The binder covers a mostly helical surface of the target, where short greasy patches lie among many acidic side chains, with a few basic ones at the edges. The target is a WapI family immunity protein from Bacillales, and the binder is an antibody Fv made of a VH and a VL chain. Every structure and every outcome described here is a model's prediction; nothing has been measured at the bench. Residues are numbered sequentially along each chain as shown.

Target sequence: MEDVNIIMNTETQCLIVEHLYTVENYLTFNIQVKSGGFAGQSNFCISKEKIGEIIQSLEEAYEKLSGRSQIDDYDSDAHLVIKATRLGKVTVSGQIGGSHQEHSMRFEFTSDQTVLERLINLFNVLIR

Starting Fv, VH then VL: VH: QVQLQESGAEVMKPGASVKISCKATGYTYTLSLTEWVKQRPGHGLEWIGEIIEPRKQIYYNEKFKGKATFTADTSSNTAYMQLSSLTSEDSAVYYCARSDLVPEYWGQGTTLTVSS VL: DIELTQSPATLSVTPGDSVSLSCRASQSAHNFLHWYQQKSHESPRLLIKYASSKISGIPSRFSGSGSGTDFTLSINSVETEDFGMYFCQQFFSSTTTFGGGTKLEIK

Folding the sequences together gives this model.
């Protein structure tokens, strides 16, 4: 069985998005990132309505091979940016942990359209 | 390109059970969500429920609990719905749909006729 | 459960007319609403997702609007291939529901 929470995982780069629980209409995720010798994780709280908006922006980026989707934590300035570029590359960047918390990590790495496909698939299922 | 192929039309007697299949071909993702929908003339579309694989999460519309049972074979990309204790009210066209995909895909429908 | 009420039940028009189909939810579905077209002897076809996002390949004459409890599917200048049934579907609540449908037919 494949771990459906793994968006990508190589020797040097990792993005894992795990849904923990939903309270009322807010979904809480643990997001783990590995990039450039650094690794970090933090929880993101995202409203169901925002998840719907994220799905739409991810789908648009996937179809157009351009544009971006931004995933913001409700409780902090932690965020992910998934950007489609020409040539079929995808940049994953952002911040794990809030700036006012004890620890935070800014990161950026390049991957491919598999990141978009897996995030779209995961969120389509979770929004239901 | 994904296609959903449902099993063929069925004619059944009251009290019997039937199992309808929905096979996905083409590339699909590891995580899948298959929905089942009933359509009777004059009653529109009714959501029966959904199955999420490989998580083995199943959700039934309360109206269909005890009537419908979902299973799946992930190695063959096939979802199944069993309908038990058939009555004439189960006569309908049954669709499967993959709503986790972009675009969403629908099977061609399976016609079930229950008559004595 | 969120009930969806579609109106009118039947809409008789001449090709070239512009029409609006209504879907009203018993409680807020936010923008978690899809529009489907179903022609005779065919599977439903997704036209609009999330109330207003048109599916790739759907003619520009189709558009969706609304949020919360009131939703509209608009068809600008109906063509002969547009006749058939139209359904709305909400998936905000754990039980997905469909509206009763609007039949678009030739006058």
């Amino acid at each position: 069985m494949e771990d459906v929470n793994i968006i990508m995982n190589t020797e040097t780069q990792c993005l894992i998005v795990e849904h923990l629980y939903t309270v009322e209409n807010y979904l809480t995720f643990n997001i783990q990132v590995k990039s450039g010798g650094f690794a970090g994780q933090s929880n993101f709280c995202i409203s169901k309505e925002k998840i719907g908006e994220i799905i739409q922006s991810l789908e648009e980026a996937y179809e157009k091979l351009s544009g971006r989707s931004q995933i913001d934590d409700y409780d902090s300035d932690a965020h992910l940016v998934i950007k489609a570029t020409r040539l079929g590359k995808v940049t994953v960047s952002g911040q794990i942990g809030g700036s006012h918390q004890e620890h935070s990590m800014r990161f950026e790495f390049t991957s491919d359209q598999t990141v978009l496909e897996r995030l779209i698939n995961l969120f389509n299922v979770l929004i239901r | 390109q994904v296609q959903l192929q449902e099993s063929g039309a069925e004619v059944m007697k009251p009290g019997a059970s039937v199992k309808i299949s929905c096979k996905a071909t083409g590339y699909t993702y590891t995580l899948s969500l298959t929905e089942w929908v009933k359509q009777r003339p004059g009653h529109g579309l009714e959501w029966i429920g959904e199955i999420i694989e490989p998580r083995k999460q199943i959700y039934y519309n309360e109206k269909f609990k005890g009537k419908a049972t979902f299973t799946a074979d992930t190695s063959s990309n096939t979802a199944y719905m069993q309908l038990s204790s058939l009555t004439s009210e189960d006569s309908a066209v049954y669709y499967c749909a993959r709503s986790d995909l972009v675009p969403e895909y629908w099977g061609q429908g399976t016609t079930l006729t229950v008559s004595s | 459960d969120i009930e969806l009420t579609q109106s009118p039940a039947t809409l008789s028009v001449t090709p070239g007319d512009s029409v609006s189909l209504s879907c009203r939810a018993s409680q807020s579905a936010h923008n978690f609403l899809h529009w489907y077209q179903q022609k005779s002897h065919e599977s439903p076809r997704l036209l609009i997702k999330y109330a207003s996002s048109k599916i790739s390949g759907i003619p520009s004459r189709f558009s969706g609007s609304g949020s919360g409890t009131d939703f509209t599917l608009s068809i600008n200048s109906v063509e002969t291939e547009d006749f058939g049934m139209y359904f709305c579907q909400q998936f905000f609540s754990s039980t997905t529901t469909f509206g009763g449908g609007t039949k678009l037919e030739i006058k």

In the starting design, VH L31, L33 and I52 pack on target V125, and VH E35 forms a salt bridge with target R128, the last residue shown. VH D100 hydrogen-bonds to target N121. On the VL side, F32 and F92 pack around target K48, K49 pairs with target E59, and Y50 and S53 both meet target Q56. This design is the first baseline. A mutant becomes the new baseline only if it is predicted to bind better.

With VH Y29H, VL F32N and VL F92D in place together, predicted binding falls sharply. In the baseline, VH Y29 packs on target N121, VL F32 on target K48, E49 and I127, and VL F92 on K48, which it also reaches through a backbone hydrogen bond. The model finds no reliable placement for the mutant, so its new contacts can't be read. Losing two aromatic rings from VL may matter, but the three replacements are not separated. The baseline stays.

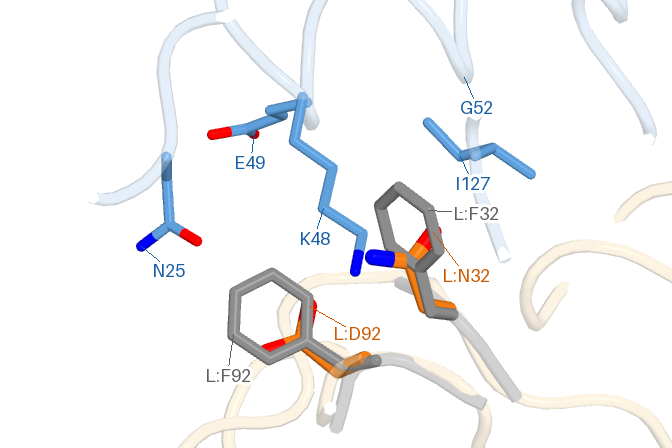
VL F32N and F92D near target N25, K48, E49, G52 and I127, with the old side chains in gray, the new ones in orange and the target's residues in blue. Only one of the repeated predictions is pictured each time, with dashes for its possible hydrogen bonds; the description keeps to bonds found in a majority of the models.

The VH D100I mutation, made alone, is predicted to compromise affinity for the target. D100 sits in CDR-H3 and hydrogen-bonds to target N121. Isoleucine has no polar side-chain group to offer that asparagine, which is a likely reason for the loss, although the mutant's own pose is too uncertain to confirm it. The baseline is unchanged.

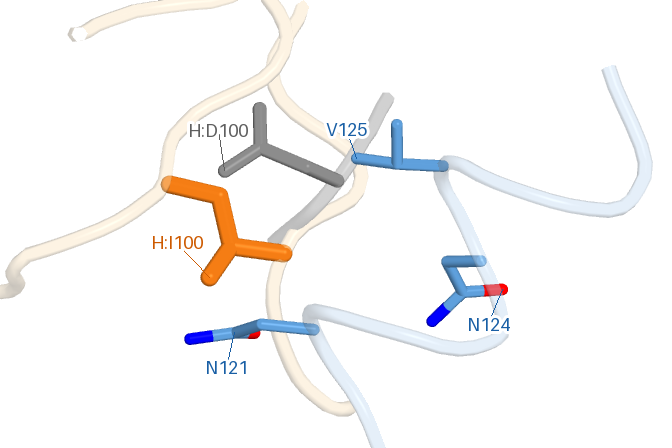
VH D100I near target N121, N124 and V125.

The variant with VH D100L, VH V102I and VL S53G binds the target far worse, according to the model. D100 again gives up a polar side chain facing target N121, this time for leucine, and VL S53 gives up the side chain that hydrogen-bonds to target Q56. VH V102 only grazes target E59, E63, I120 and N124 beforehand. The mutant's contacts are not resolved. The lost polar groups could account for the drop, but their shares can't be told apart, and the design goes back to the baseline.

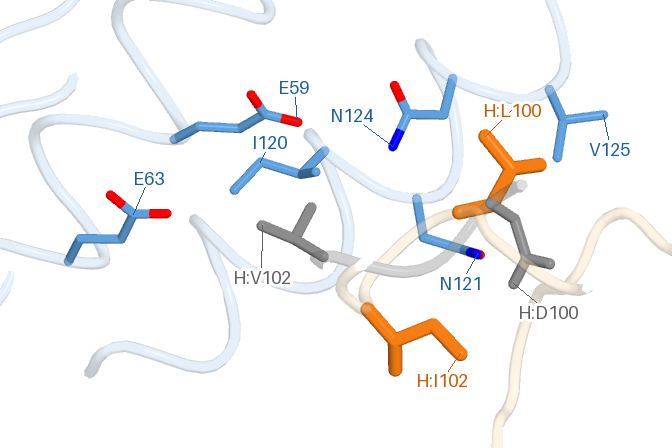
VH D100L and V102I, laid onto the earlier design's pose, near target E59, E63, I120, N121, N124 and V125.

The way I see it, VH V102I with VL H30Y and VL F32Y is a gain for predicted binding. VH I102 now packs on target I120, which its smaller predecessor only brushed. VL Y30 still packs on target E49, as H30 did. VL Y32 keeps its packing on K48 and I127, gives up E49, and adds side-chain hydrogen bonds to the backbone of K48 and G52. Nearby, VL N31 also bonds to the backbone of G52, while VH P54 loses its packing on target V4. Tyrosine's ring with a hydroxyl plausibly suits this mix of greasy and polar surface, though no single replacement can take the credit. All three are carried forward in the new baseline.

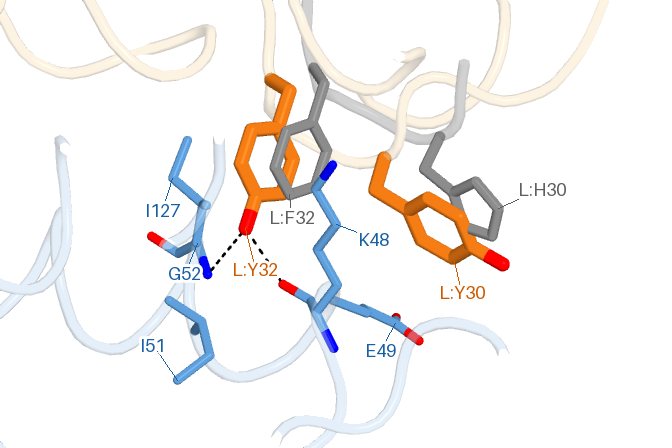
VL H30Y and F32Y near target K48, E49, I51, G52 and I127.

For the variant with VH D100I, VL F91T and VL T96Y, we'd expect binding to be weaker than the baseline's. VH D100 holds target N121 through its backbone here, and I100 merely skims it. VL F91 packs on target I127, a contact that the small, polar T91 doesn't keep. VL Y96 retains the hydrogen bond of T96 to target R128 and adds packing there. The losses at VH 100 and VL 91 may outweigh that gain, but the trial doesn't separate them. The baseline holds.

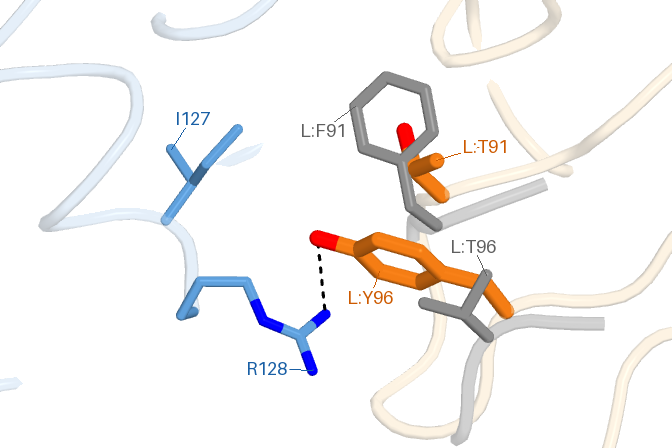
VL F91T and T96Y near target I127 and R128.

Following VH L33R, VH E35I, VH E50L and VL Y50W, the complex with the target is predicted to be much less stable. In the baseline, VH L33 packs on target R128, and both E35 and E50 form salt bridges with it. The mutant removes both acids and adds an arginine beside a target arginine, so charge repulsion is a reasonable suspicion. VL Y50 had packed on target G52, I55 and Q56 and hydrogen-bonded to Q56 and N124; what W50 does instead is unclear, as the model gives no dependable pose. None of the four is kept.

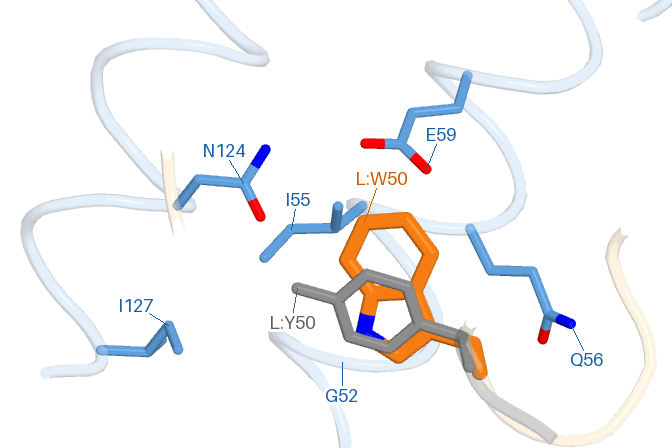
VL Y50W, laid onto the earlier design's pose, near target G52, I55, Q56, E59, N124 and I127.

With VH L33F in place as the only replacement, predicted binding rises. L33 packs on target R128 alone, whereas F33 packs on N124, V125 and R128. VH I52 and Y59 also come to pack on R128. In exchange, VH L31 loses its backbone hydrogen bond to target N121 and its packing on V4, and Y29 comes away from N121. The larger, aromatic side chain probably covers more of this patch. F33 joins the baseline.

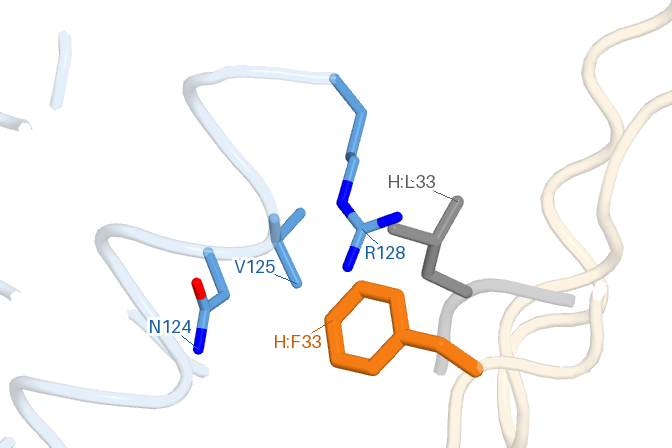
VH L33F near target N124, V125 and R128.

The combined VH F33W, E50N and I102V mutation is predicted to compromise affinity for the target severely. W33 keeps V125 and R128 but loses N124. N50 hardly meets R128, where E50 had both packed and formed a salt bridge. V102 packs only on target E63, where I102 had also covered E59 and Y62. Losing the negative charge opposite R128 is a likely contributor, but the three changes can't be ranked. F33, E50 and I102 remain in the baseline.

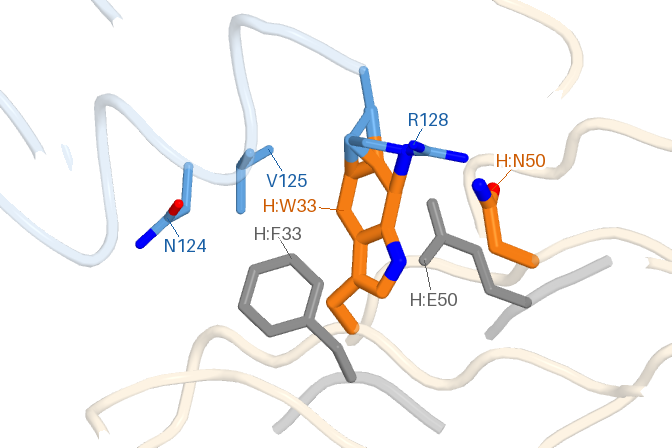
VH F33W and E50N near target N124, V125 and R128.

The variant with VH I52Y, VH R55N, VL A29V and VL T96H is predicted to bind the target better. VH Y52 packs on target V125, while I52 had packed on R128. N55 no longer makes the hydrogen bond that R55 made to the backbone of target E2. VL V29, like A29, has no steady contact, and VL H96 only grazes R128. VL S53 also loses a hydrogen bond to target E60. The listed contacts don't clearly explain the gain, and none of the four is isolated. All four enter the baseline.

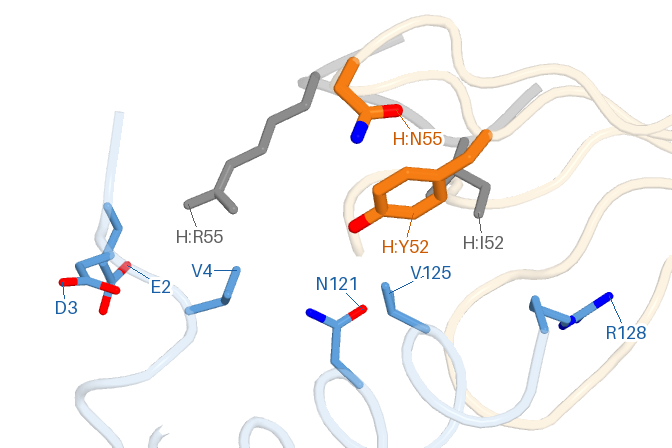
VH I52Y and R55N near target E2, D3, V4, N121, V125 and R128.

The way I see it, VH Y29F and Y59R with VL S52D and S53T is a heavy loss for predicted binding. The direct contacts look respectable: VH R59 packs on target R128 and hydrogen-bonds to its backbone, VL D52 keeps the bond of S52 to Q56, and VL T53 reaches both Q56 and E60. Even so, VH I102 loses its packing on target E59, Y62 and E63. Setting R59 against R128 brings like charges together, which may be part of the cost. The baseline stands.

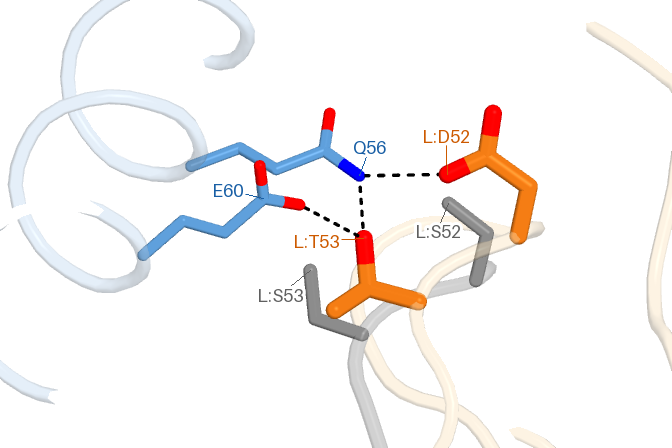
VL S52D and S53T near target Q56 and E60.

For the VL F92D variant, tested here alone, we'd expect binding to be far weaker than the baseline's. D92 keeps the backbone hydrogen bond to target K48 and even gains a salt bridge with it, yet it gives up the packing of the aromatic ring. That packing may be worth more than the new charge pair, though the contacts alone don't account for so large a drop. F92 stays.

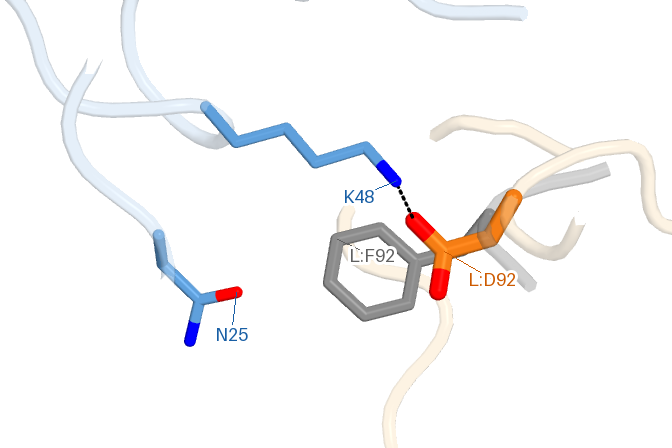
VL F92D near target N25 and K48.

Following VH S99L, a single replacement, the complex with the target is predicted to be less stable. Neither S99 nor L99 has a steady contact with the target. The change shows up next door, where VH L101 loses its packing on target Y62, E117 and I120. Other contacts appear, including a salt bridge from VH E35 to R128. The bulkier leucine perhaps disturbs the loop, and the baseline keeps S99.

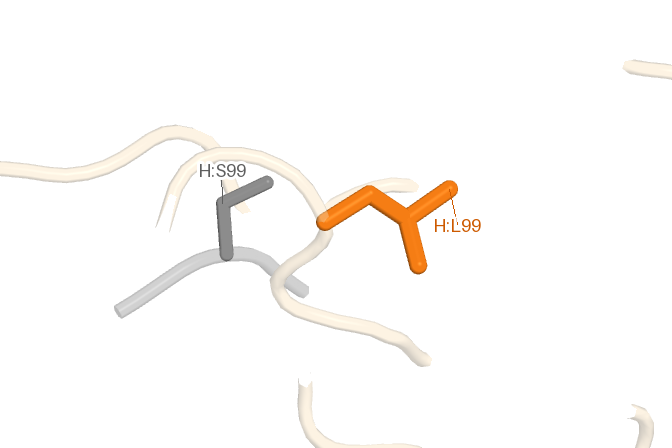
VH S99L, with no target residue close enough to be drawn.

With VH S32V, L101M and I102Y and VL S53Y in place, predicted binding falls sharply. VH L101 and I102 together cover target Y62, E117, I120, E59 and E63, and VL S53 hydrogen-bonds to Q56; VH S32 only skirts N121. The mutant's pose is unsettled, so the old contacts can't be matched with new ones. Tyrosine may be too large at VH 102 or VL 53, but this trial can't show which change does the harm. The baseline is kept.

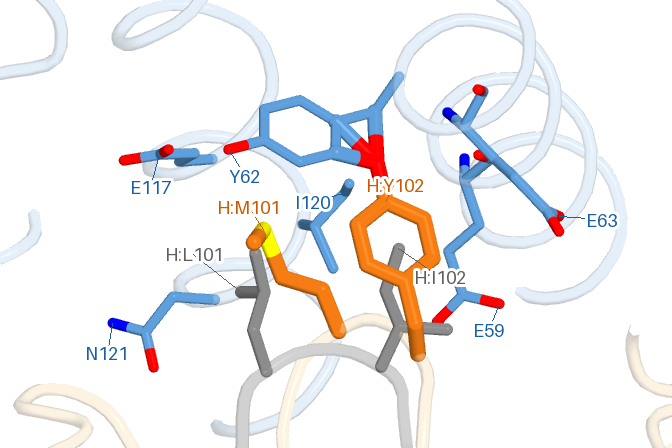
VH L101M and I102Y near target E59, Y62, E63, E117, I120 and N121.

The VH L31R, VL S52T and VL T95Q mutation is predicted to spare affinity for the target, leaving it about level. VH L31 has no steady contact in this baseline, while R31 packs on target N121 and forms a salt bridge with E2. It also lies near R118, a like charge that may offset the benefit. VL T52 keeps the hydrogen bond to Q56, and VL position 95 stays out of contact. With no predicted gain, the baseline doesn't move.

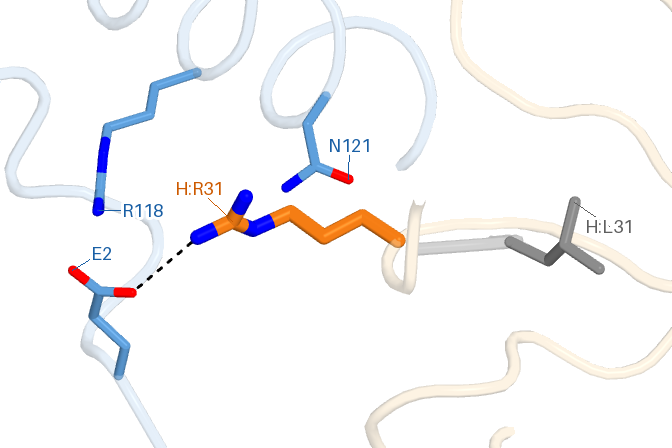
VH L31R near target E2, R118 and N121, with the old binder laid onto the new pose.

The variant with VH Y29R, VH Y52R, VL N31Y and VL S52G is predicted to bind the target far worse. VH Y52 packs on target V125, VL N31 packs on G52 and hydrogen-bonds to its backbone and to Q56, and VL S52 also bonds to Q56. VH Y29 barely meets E117. No trustworthy pose emerges for the mutant. A charged arginine is a poor match for greasy V125, which may contribute, but the four effects remain tangled.

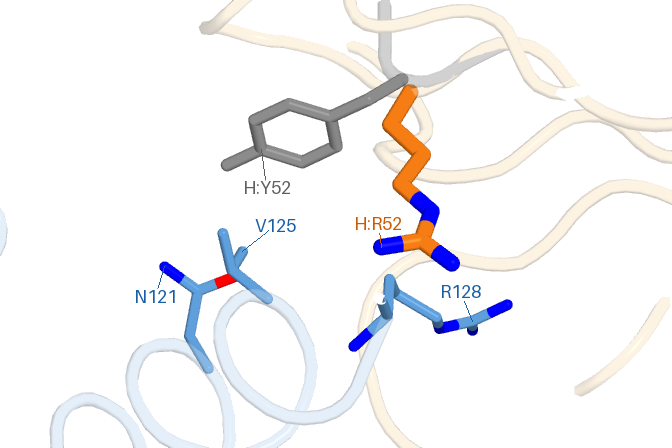
VH Y52R, laid onto the earlier design's pose, near target N121, V125 and R128.

The best design is therefore the baseline set by the mutant with VH I52Y and R55N and VL A29V and T96H, which also carries VH L33F and V102I and VL H30Y and F32Y. It is predicted to bind far better than the starting Fv.

Final Fv, VH then VL: VH: QVQLQESGAEVMKPGASVKISCKATGYTYTLSFTEWVKQRPGHGLEWIGEIYEPNKQIYYNEKFKGKATFTADTSSNTAYMQLSSLTSEDSAVYYCARSDLIPEYWGQGTTLTVSS VL: DIELTQSPATLSVTPGDSVSLSCRASQSVYNYLHWYQQKSHESPRLLIKYASSKISGIPSRFSGSGSGTDFTLSINSVETEDFGMYFCQQFFSSTHTFGGGTKLEIK

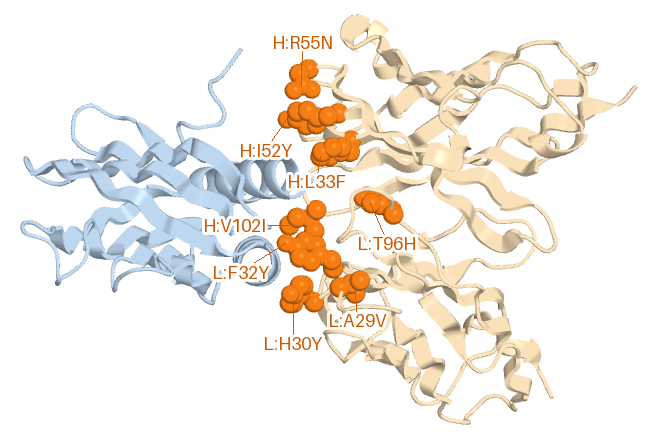
The whole final complex, with the target in pale blue, the binder in pale orange and the side chains that differ from the start as orange spheres.

Taken together, the predictions favor a binder that meets this target in three places. Around target V125 and R128, they favor an aromatic side chain at VH 33, where phenylalanine improves on leucine by itself, and an acid at VH 50 to pair with R128. Tyrosine at VH 52 belongs to a successful set but is unproven alone. Arginine at VH 33, 52 or 59 appears only in losing combinations, so added positive charge near R128 is best treated with caution.

Against target E59, Y62, E63, E117 and I120, the predictions favor greasy side chains of middling size at VH 101 and 102, with isoleucine at 102 in the best design. Next to them, D100 is worth keeping, since isoleucine there loses on its own, and so is the small S99.

Along target K48, G52 and Q56, VL wants aromatic rings and small polar groups. F92 is the firmest case, because aspartate fails there even with a salt bridge to K48. Tyrosine at VL 32, asparagine at VL 31 and tyrosine at VL 50 all fit the pattern, but only in combined trials. Serine at VL 53 is the safe choice, as every replacement tried there sits in a losing set, while VL 52 seems to accept threonine. The broad lesson is to match R128 with negative charge, cover the greasy patches with well-sized side chains, and not to assume that a new salt bridge repays a lost ring.